# A nanobody on the helical surface of SarZ

The surface we are looking at belongs to SarZ, a bacterial helix-turn-helix transcriptional regulator. Our binder, a nanobody, covers two helical stretches and an adjoining bit of loop, where proline and leucine side chains lie among charged and polar ones. Every structure and binding effect here is computed, and would take experiments to confirm.

Here is the target: MCFALYAASNTLTRTYRSLLEPLDLTYPQFVVMMALWEQDSVCITHLATCTKLGLPTMTPLLKRLEDKKLLKREASPADDRQKLIVLTTEGKALAVQGEAVTKEAFRQTGFQQSEAMQLLDLCHQMLKRMETDESL

And here is the starting nanobody: QVQLVESGGGLVQAGGSLRLSCAASGFSVSNTVTAWYRQAPGKEREWVAAILLSPSNTKYADSVKGRFTISRDNAKNTVYLQMNSLKPEDTAVYYCYVLGSDIYWGQGTQVTVSA

A model of the two together, with the target as the first chain:
């Protein structure tokens, strides 16, 4: 199990790296963009939770995406202590290409839709169990 | 019917220039990410250059930076690769790549750079 997950994850990461070269995105940057395409205008802590990236990793990553003009960091109207992460027009438009990348990555796995849904469910269950059982 | 057709390949002396064209039909290249890849004999296909959604947002592989220029003419629905200061190691089949709502590849055009 552990080696199979390791090998599958590395292979999938290499596939995304190849597909993302023309977009000038790293895989972690793409994961952040995918989260924003699903729910725009969110705070950094929400985004860190969704992507499983720590805040120290998230801050410089968002800076690089902002430098690429794909998102902006704005003060929240409801809470000026919070910054909202907001897609630009260019960042929103890139969602079309993002969907094509994920479809192609899925196509390269050779999975049927049902097999992919089963794998997704098992991965979510494992993550939930390991997080719930974790002692500090 | 979606097609990408490359042209402009051929034989050229080292130090010479070529301009590759990739004409798209059945879809618009505006609001797409377009790129060129190449594959030398016995090697894996490698990325060469890309032009992103913003027309001024271009990227190049280190091996071609400063020598190649990618551009897009939305009115002609065509993507170009201007290749200057060509070297024998640039010899390859060059493929047009368009990432829109799906991924499209051209058939390839041969570029041969003689010493």
């Amino acid at each position: 199990m552990c080696f199979a997950l390791y090998a599958a994850s590395n292979t999938l990461t290499r596939t995304y790296r190849s597909l993302l070269e023309p977009l000038d995105l790293t895989y972690p940057q793409f994961v952040v963009m995918m989260a924003l395409w699903e729910q725009d205008s969110v705070c950094i802590t929400h985004l860190a939770t969704c992507t499983k990236l720590g805040l120290p990793t998230m801050t410089p990553l968002l800076k690089r995406l902002e430098d690429k003009k794909l998102l902006k960091r704005e003060a929240s109207p409801a809470d000026d202590r919070q910054k909202l992460i907001v897609l630009t027009t260019e960042g929103k438009a890139l969602a079309v290409q993002g969907e094509a990348v994920t479809k192609e990555a899925f196509r390269q796995t050779g999975f049927q839709q049902s097999e992919a849904m089963q794998l997704l469910d098992l991965c979510h269950q494992m993550l939930k169990r390991m997080e719930t059982d974790e002692s500090l | 019917q979606v097609q990408l057709v490359e042209s402009g390949g051929g034989l050229v002396q080292a130090g010479g220039s070529l301009r590759l064209s990739c004409a798209a039909s059945g879809f618009s290249v505006s609001n797409t990410v377009t790129a060129w890849y190449r594959q030398a004999p016995g090697k894996e296909r490698e990325w060469v250059a890309a032009i992103l959604l913003s027309p001024s947002n271009t990227k190049y592989a280190d091996s071609v930076k400063g020598r190649f220029t990618i551009s897009r003419d939305n009115a002609k629905n065509t993507v170009y690769l201007q290749m200057n200061s060509l070297k024998p190691e640039d010899t390859a089949v060059y493929y047009c790549y368009v990432l829109g709502s799906d991924i499209y590849w051209g058939q390839g055009t041969q570029v041969t750079v003689s010493a």

Numbering simply runs along each chain, with no antibody scheme applied. On the target, one stretch spans Ser18 to Asp24, and the other runs from Glu90 to around Glu104. We compare each mutant with the parent, meaning the best design so far.

## The CDR2 edge

The binder bearing Ser54Asn is predicted to fall far short of the parent. Its original Ser54 only grazes the target's Glu90, and the mutant has no reliable pose. So slight a contact does little to explain so large a loss.

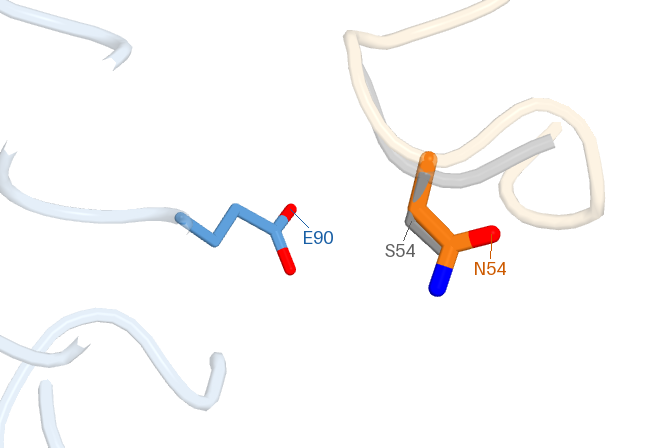
Ser54Asn beside Glu90, with the old side chain in gray, the new one in orange and target residues in blue. These views use one predicted model apiece and draw its polar contacts as dashes; some don't hold up in repeat predictions, and the text doesn't count them.

With Leu53Val in place, the binder is expected to hold the target much more loosely. Leu53 rests against the target's Ala93 and Leu94, a natural nonpolar pairing. Valine gives no convincing pose, perhaps because it is shorter and branches closer to the backbone.

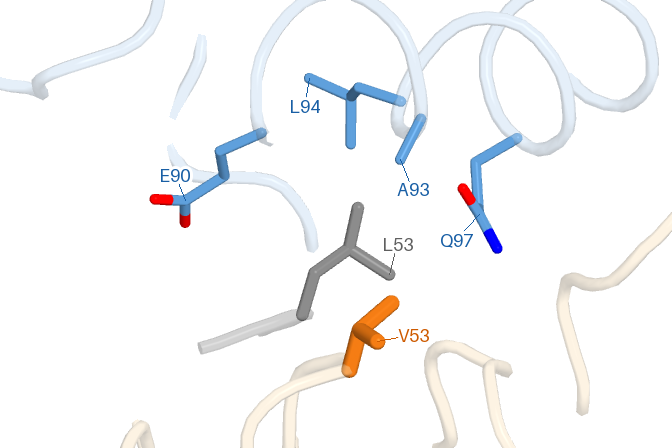
Leu53Val with the target's Glu90, Ala93, Leu94 and Gln97.

Judged against the parent, Leu53Gln weakens predicted binding, though less drastically. Again the placement is uncertain. Glutamine has the length to reach Ala93 and Leu94, but its polar amide is presumably a poor partner for them.

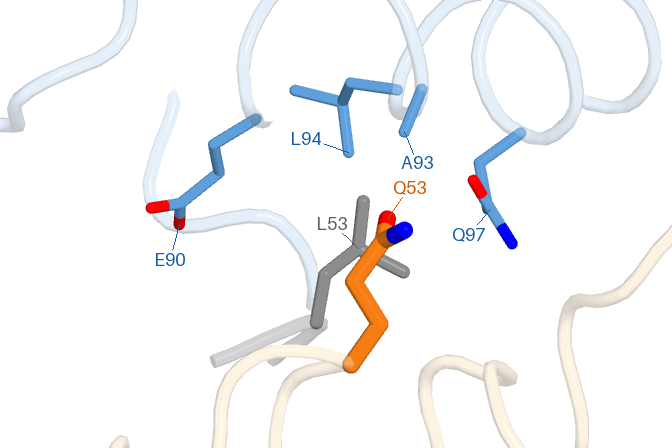
Leu53Gln near the target's Ala93 and Leu94.

The Leu52Tyr mutant does far worse than the parent in the prediction. Leu52 lies against the target's Leu23, and with tyrosine no dependable pose emerges. The ring may need more room than this spot offers. Our parent is still the starting design.

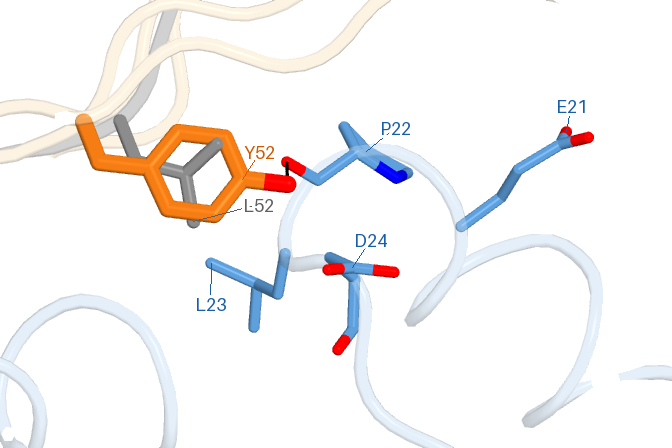
Leu52Tyr alongside the target's Glu21, Pro22, Leu23 and Asp24.

## Across the three binding loops

Once we make Asn31Thr in CDR1, the binder is predicted to grip the target more tightly. Both asparagine and threonine take part in a backbone hydrogen bond with the target's Gln97, so the contacts don't account for the gain. This mutant becomes the parent.

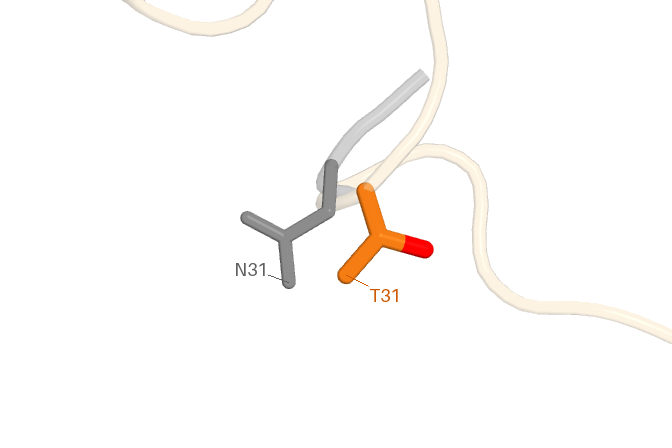
Asn31Thr, with no target residue near enough to be drawn.

Against that new parent, Asp102Gly/Ile103Pro sharply reduces computed binding. In CDR3, Asp102 forms a salt bridge with the target's Arg107, while Ile103 leans on Glu104. Glycine removes the charge, proline restricts the backbone, and the mutant cannot be placed with confidence. This pair alone doesn't tell us how to divide the blame.

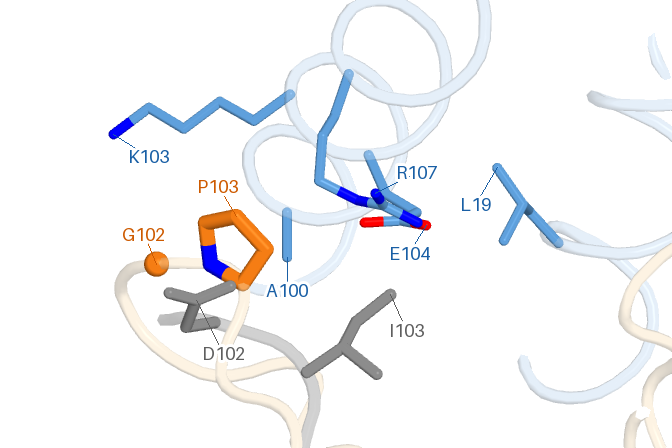
Asp102Gly/Ile103Pro with the target's Leu19, Ala100, Lys103, Glu104 and Arg107.

The binder carrying Leu53Ile is modelled as far weaker than the parent. Leucine's contacts with the target's Ala93 and Leu94 give way to an uncertain pose. These two side chains are isomers, which suggests that shape matters here as well as hydrophobicity.

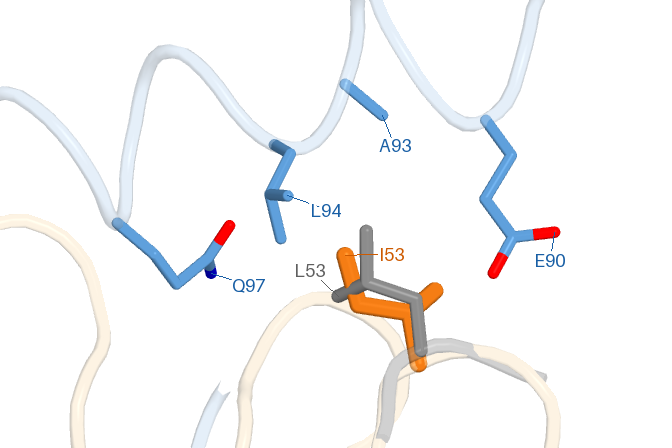
Leu53Ile facing the target's Ala93 and Leu94.

With Val33Phe, predicted binding becomes much looser. Val33, in CDR1, nestles against the target's Pro22, Leu23 and Gln97, so it touches both stretches at once. Phenylalanine leaves no trustworthy pose, and is probably too bulky for that junction.

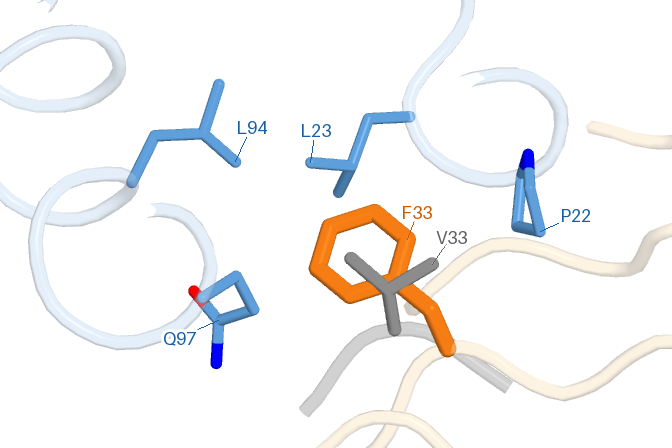
Val33Phe among the target's Pro22, Leu23, Leu94 and Gln97.

Compared with the parent, Ile103Pro on its own diminishes predicted binding. Where isoleucine meets the target's Glu104, proline meets Ala100 and Lys103 as well. Elsewhere, the binder's Ala35 gains contact with Pro22, its Leu99 reaches Ala100, and its Tyr37 hydrogen-bonds to the backbone of Ser18.

But there is a price: the binder loses the Thr31 bond to Gln97, the Leu52 contact with Leu23 and the Leu53 contact with Ala93. It seems to shift toward CDR3 at the expense of the other loops. Since the earlier double mutant fares worse still, Asp102Gly probably adds harm of its own.

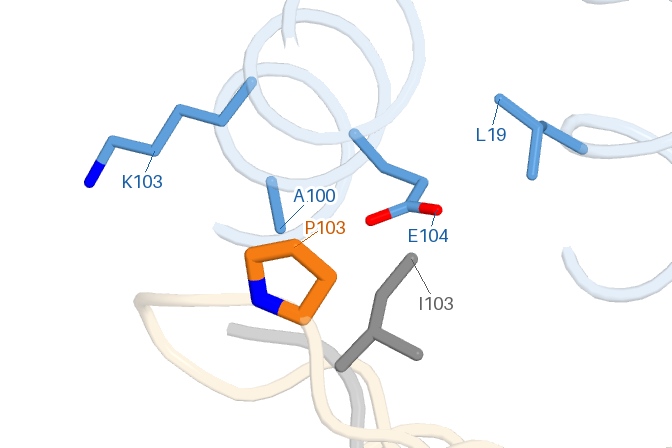
Ile103Pro beside the target's Leu19, Ala100, Lys103 and Glu104.

The binder bearing Ser28Thr is predicted to perform much like the parent. Neither side chain at this CDR1 position keeps in steady contact with the target, so the extra methyl group likely has little to act on. We keep serine.

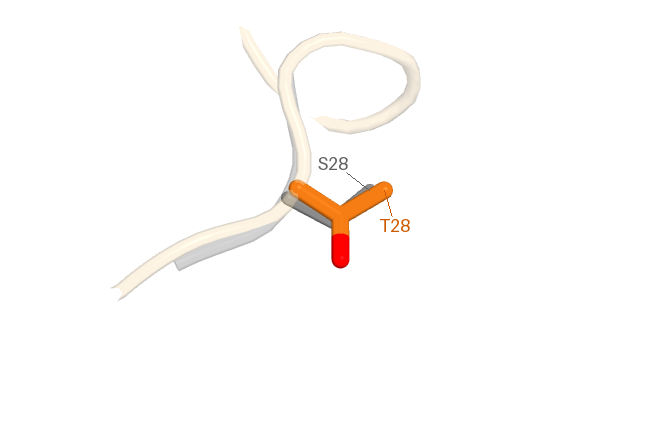
Ser28Thr, with no target residue close enough to show.

Put in Leu99Gly, and the binder is expected to bind far more loosely. Leu99, in CDR3, fits against the target's Leu23, Gln97 and Val101, and shares a backbone hydrogen bond with Gln97. Glycine yields no credible pose, plausibly because it strips away that packing and makes the loop more flexible.

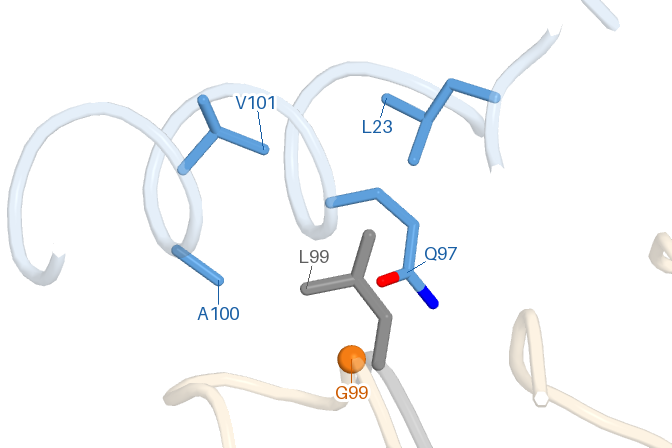
Leu99Gly with the target's Leu23, Gln97, Ala100 and Val101.

Judged against the parent, Leu99Arg also brings a steep fall in computed binding, with no settled pose. Arginine restores bulk, but puts a long, charged side chain where leucine meets the target's Leu23 and Val101. Together, these mutants suggest that the site needs nonpolar filling.

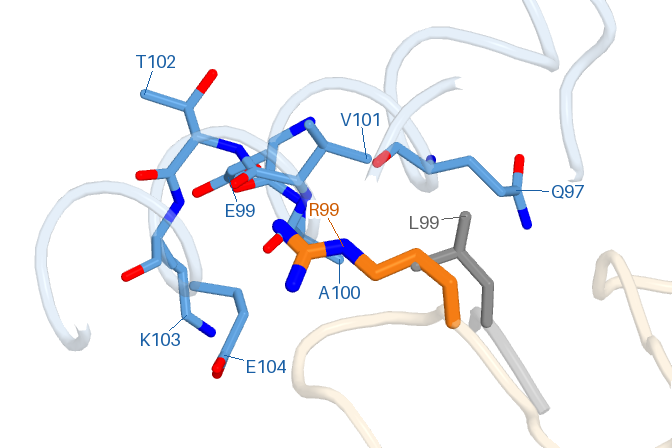
Leu99Arg laid onto the parent's pose, near the target's Gln97, Ala100 and Val101.

The Thr32Ile/Leu53Ile mutant is predicted to trail the parent badly. In the parent, Thr32 just brushes the target's Gln97 and Leu53 sits on Ala93 and Leu94; the mutant has no reliable placement. Leu53Ile alone already causes a large loss, so we learn little about Thr32Ile.

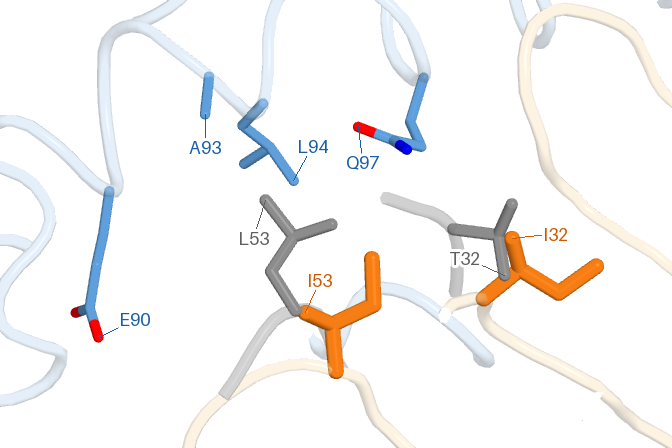
Thr32Ile/Leu53Ile with the target's Glu90, Ala93, Leu94 and Gln97.

## CDR2 and its surroundings

With Leu52Asn installed, the binder is modelled as binding more tightly. Leucine's packing against the target's Leu23 gives way to light touches on Pro22, Leu23 and Leu94, and the binder's Ala35 now rests on Pro22. Recall that tyrosine does badly here: perhaps a smaller residue lets the neighbouring surfaces settle together. We carry Asn52 forward.

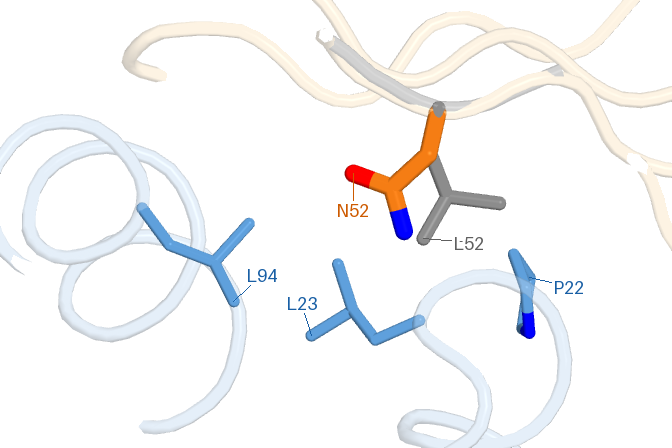
Leu52Asn next to the target's Pro22, Leu23 and Leu94.

Relative to this updated parent, Leu53Ile again greatly diminishes predicted binding. This time we have a pose to inspect. Isoleucine only skims the target's Leu94 and Gln97, whereas leucine packs against Ala93 and Leu94. That supports the idea that branching near the backbone spoils the fit.

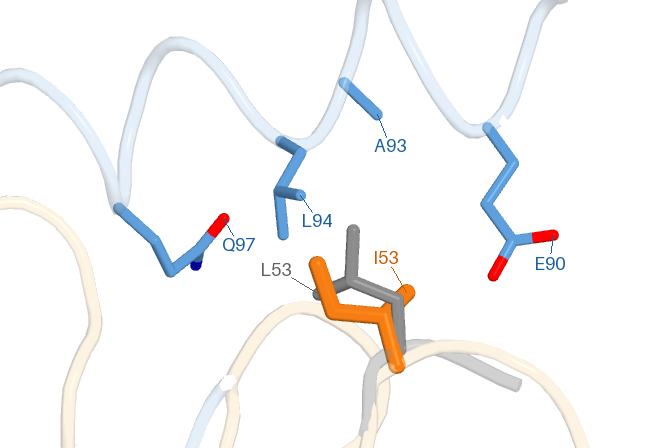
Leu53Ile near the target's Ala93, Leu94 and Gln97.

The binder bearing Thr34Asn/Ser54Asn outperforms the parent in the prediction. Position 34, in CDR1, has no steady target contact before or after, and position 54 still only grazes the target's Glu90, so the contacts offer no explanation.

Remember that Ser54Asn alone is strongly unfavorable in the starting design. The difference could come from Asn34, from the intervening replacements, or from their combination, and we can't separate these. Both replacements enter the parent.

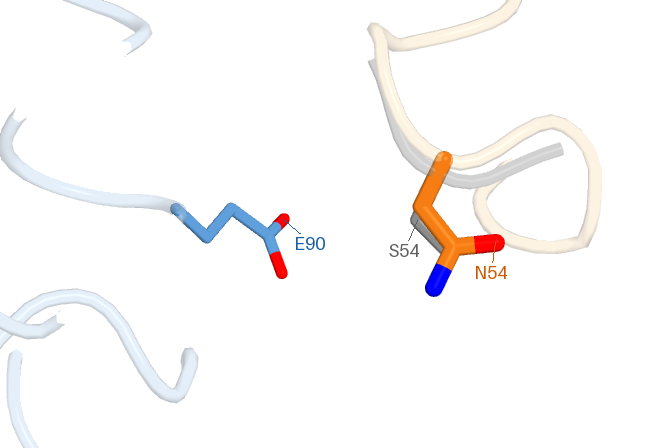
The Ser54Asn replacement of this pair, beside the target's Glu90.

## CDR1 and CDR3 along the target's helix

Once Val33Ser/Ile103Arg goes in, expected binding is much looser and the pose becomes uncertain. Serine offers less nonpolar surface to the target's Pro22, Leu23 and Gln97 than valine does. Arginine could in principle pair with the target's Glu104, where isoleucine packs, but we have no evidence that it does. Either replacement, or both, could be responsible.

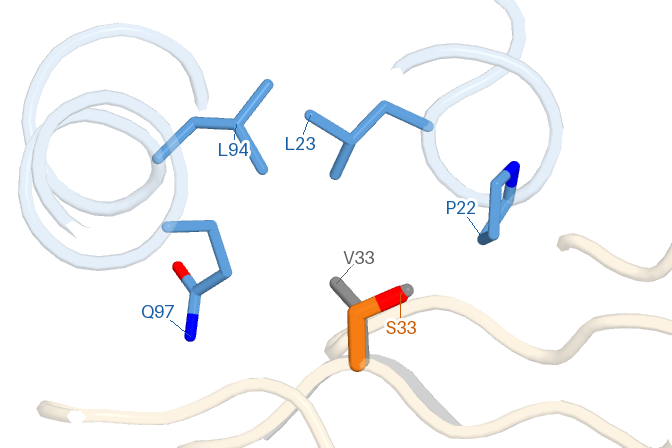
The Val33Ser replacement laid onto the parent's pose, with the target's Pro22, Leu23, Leu94 and Gln97.

Judged against the parent, Gly100Ala leaves predicted binding about the same. Glycine and alanine at this CDR3 position both make only glancing contact with the target's Val96, Gln97 and Ala100. There seems to be room for a methyl group but little reward for it, and glycine stays.

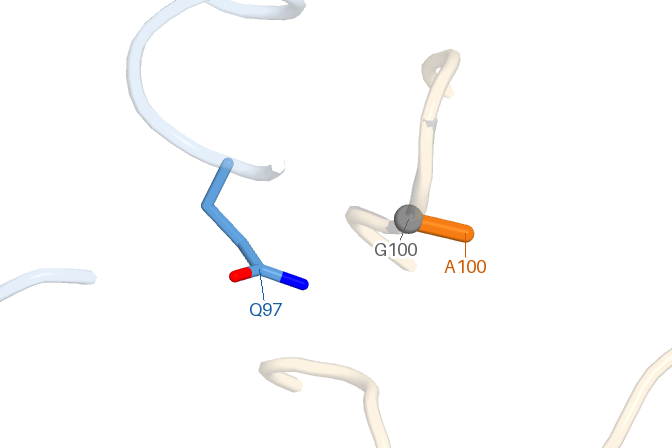
Gly100Ala beside the target's Gln97.

## The whole interface

The best design carries Asn31Thr/Thr34Asn/Leu52Asn/Ser54Asn. It is predicted to bind far better than the starting nanobody, although its modelled interface earns only moderate confidence.

Here is its sequence: QVQLVESGGGLVQAGGSLRLSCAASGFSVSTTVNAWYRQAPGKEREWVAAINLNPSNTKYADSVKGRFTISRDNAKNTVYLQMNSLKPEDTAVYYCYVLGSDIYWGQGTQVTVSA

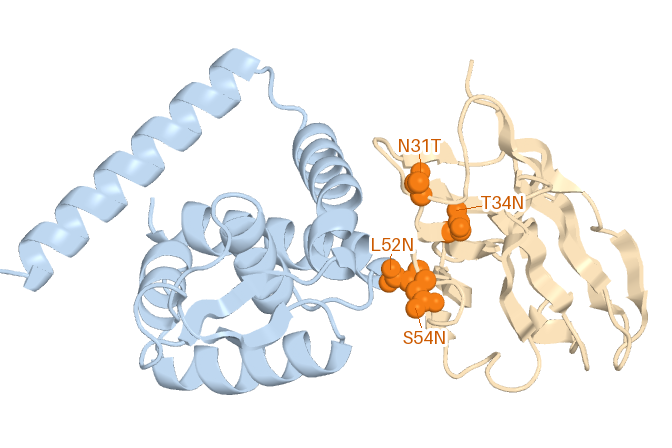
The whole final complex, with the target in pale blue, the binder in pale orange and side chains that differ from the start as orange spheres.

So what does SarZ want from a binder? The predictions favor closely fitted nonpolar side chains at three positions: leucine at 53 against the target's Ala93 and Leu94, leucine at 99 against Leu23, Gln97 and Val101, and a compact valine at 33 between the two stretches. The binder's Ala35, Tyr37, Ala50 and Tyr97 gather around the target's Pro22, while its Trp47 lies against Glu21.

Polar contacts complete the modelled interface. The binder's Thr31 and Leu99 share backbone hydrogen bonds with the target's Gln97, its Ser101 shares one with Lys103, and its Lys59 forms salt bridges with Glu21 and Asp24. In CDR3, the predictions also favor keeping Asp102 and Ile103.

They argue against aromatic bulk at binder positions 33 and 52, valine, isoleucine or glutamine at 53, glycine or arginine at 99, and proline at 103. The predicted gains come where side chains touch lightly or not at all, or where a packed leucine yields to a smaller residue: threonine at 31, asparagine at 52, and asparagines at 34 and 54 taken together. The favored approach is to preserve the packed core and adjust the residues around it.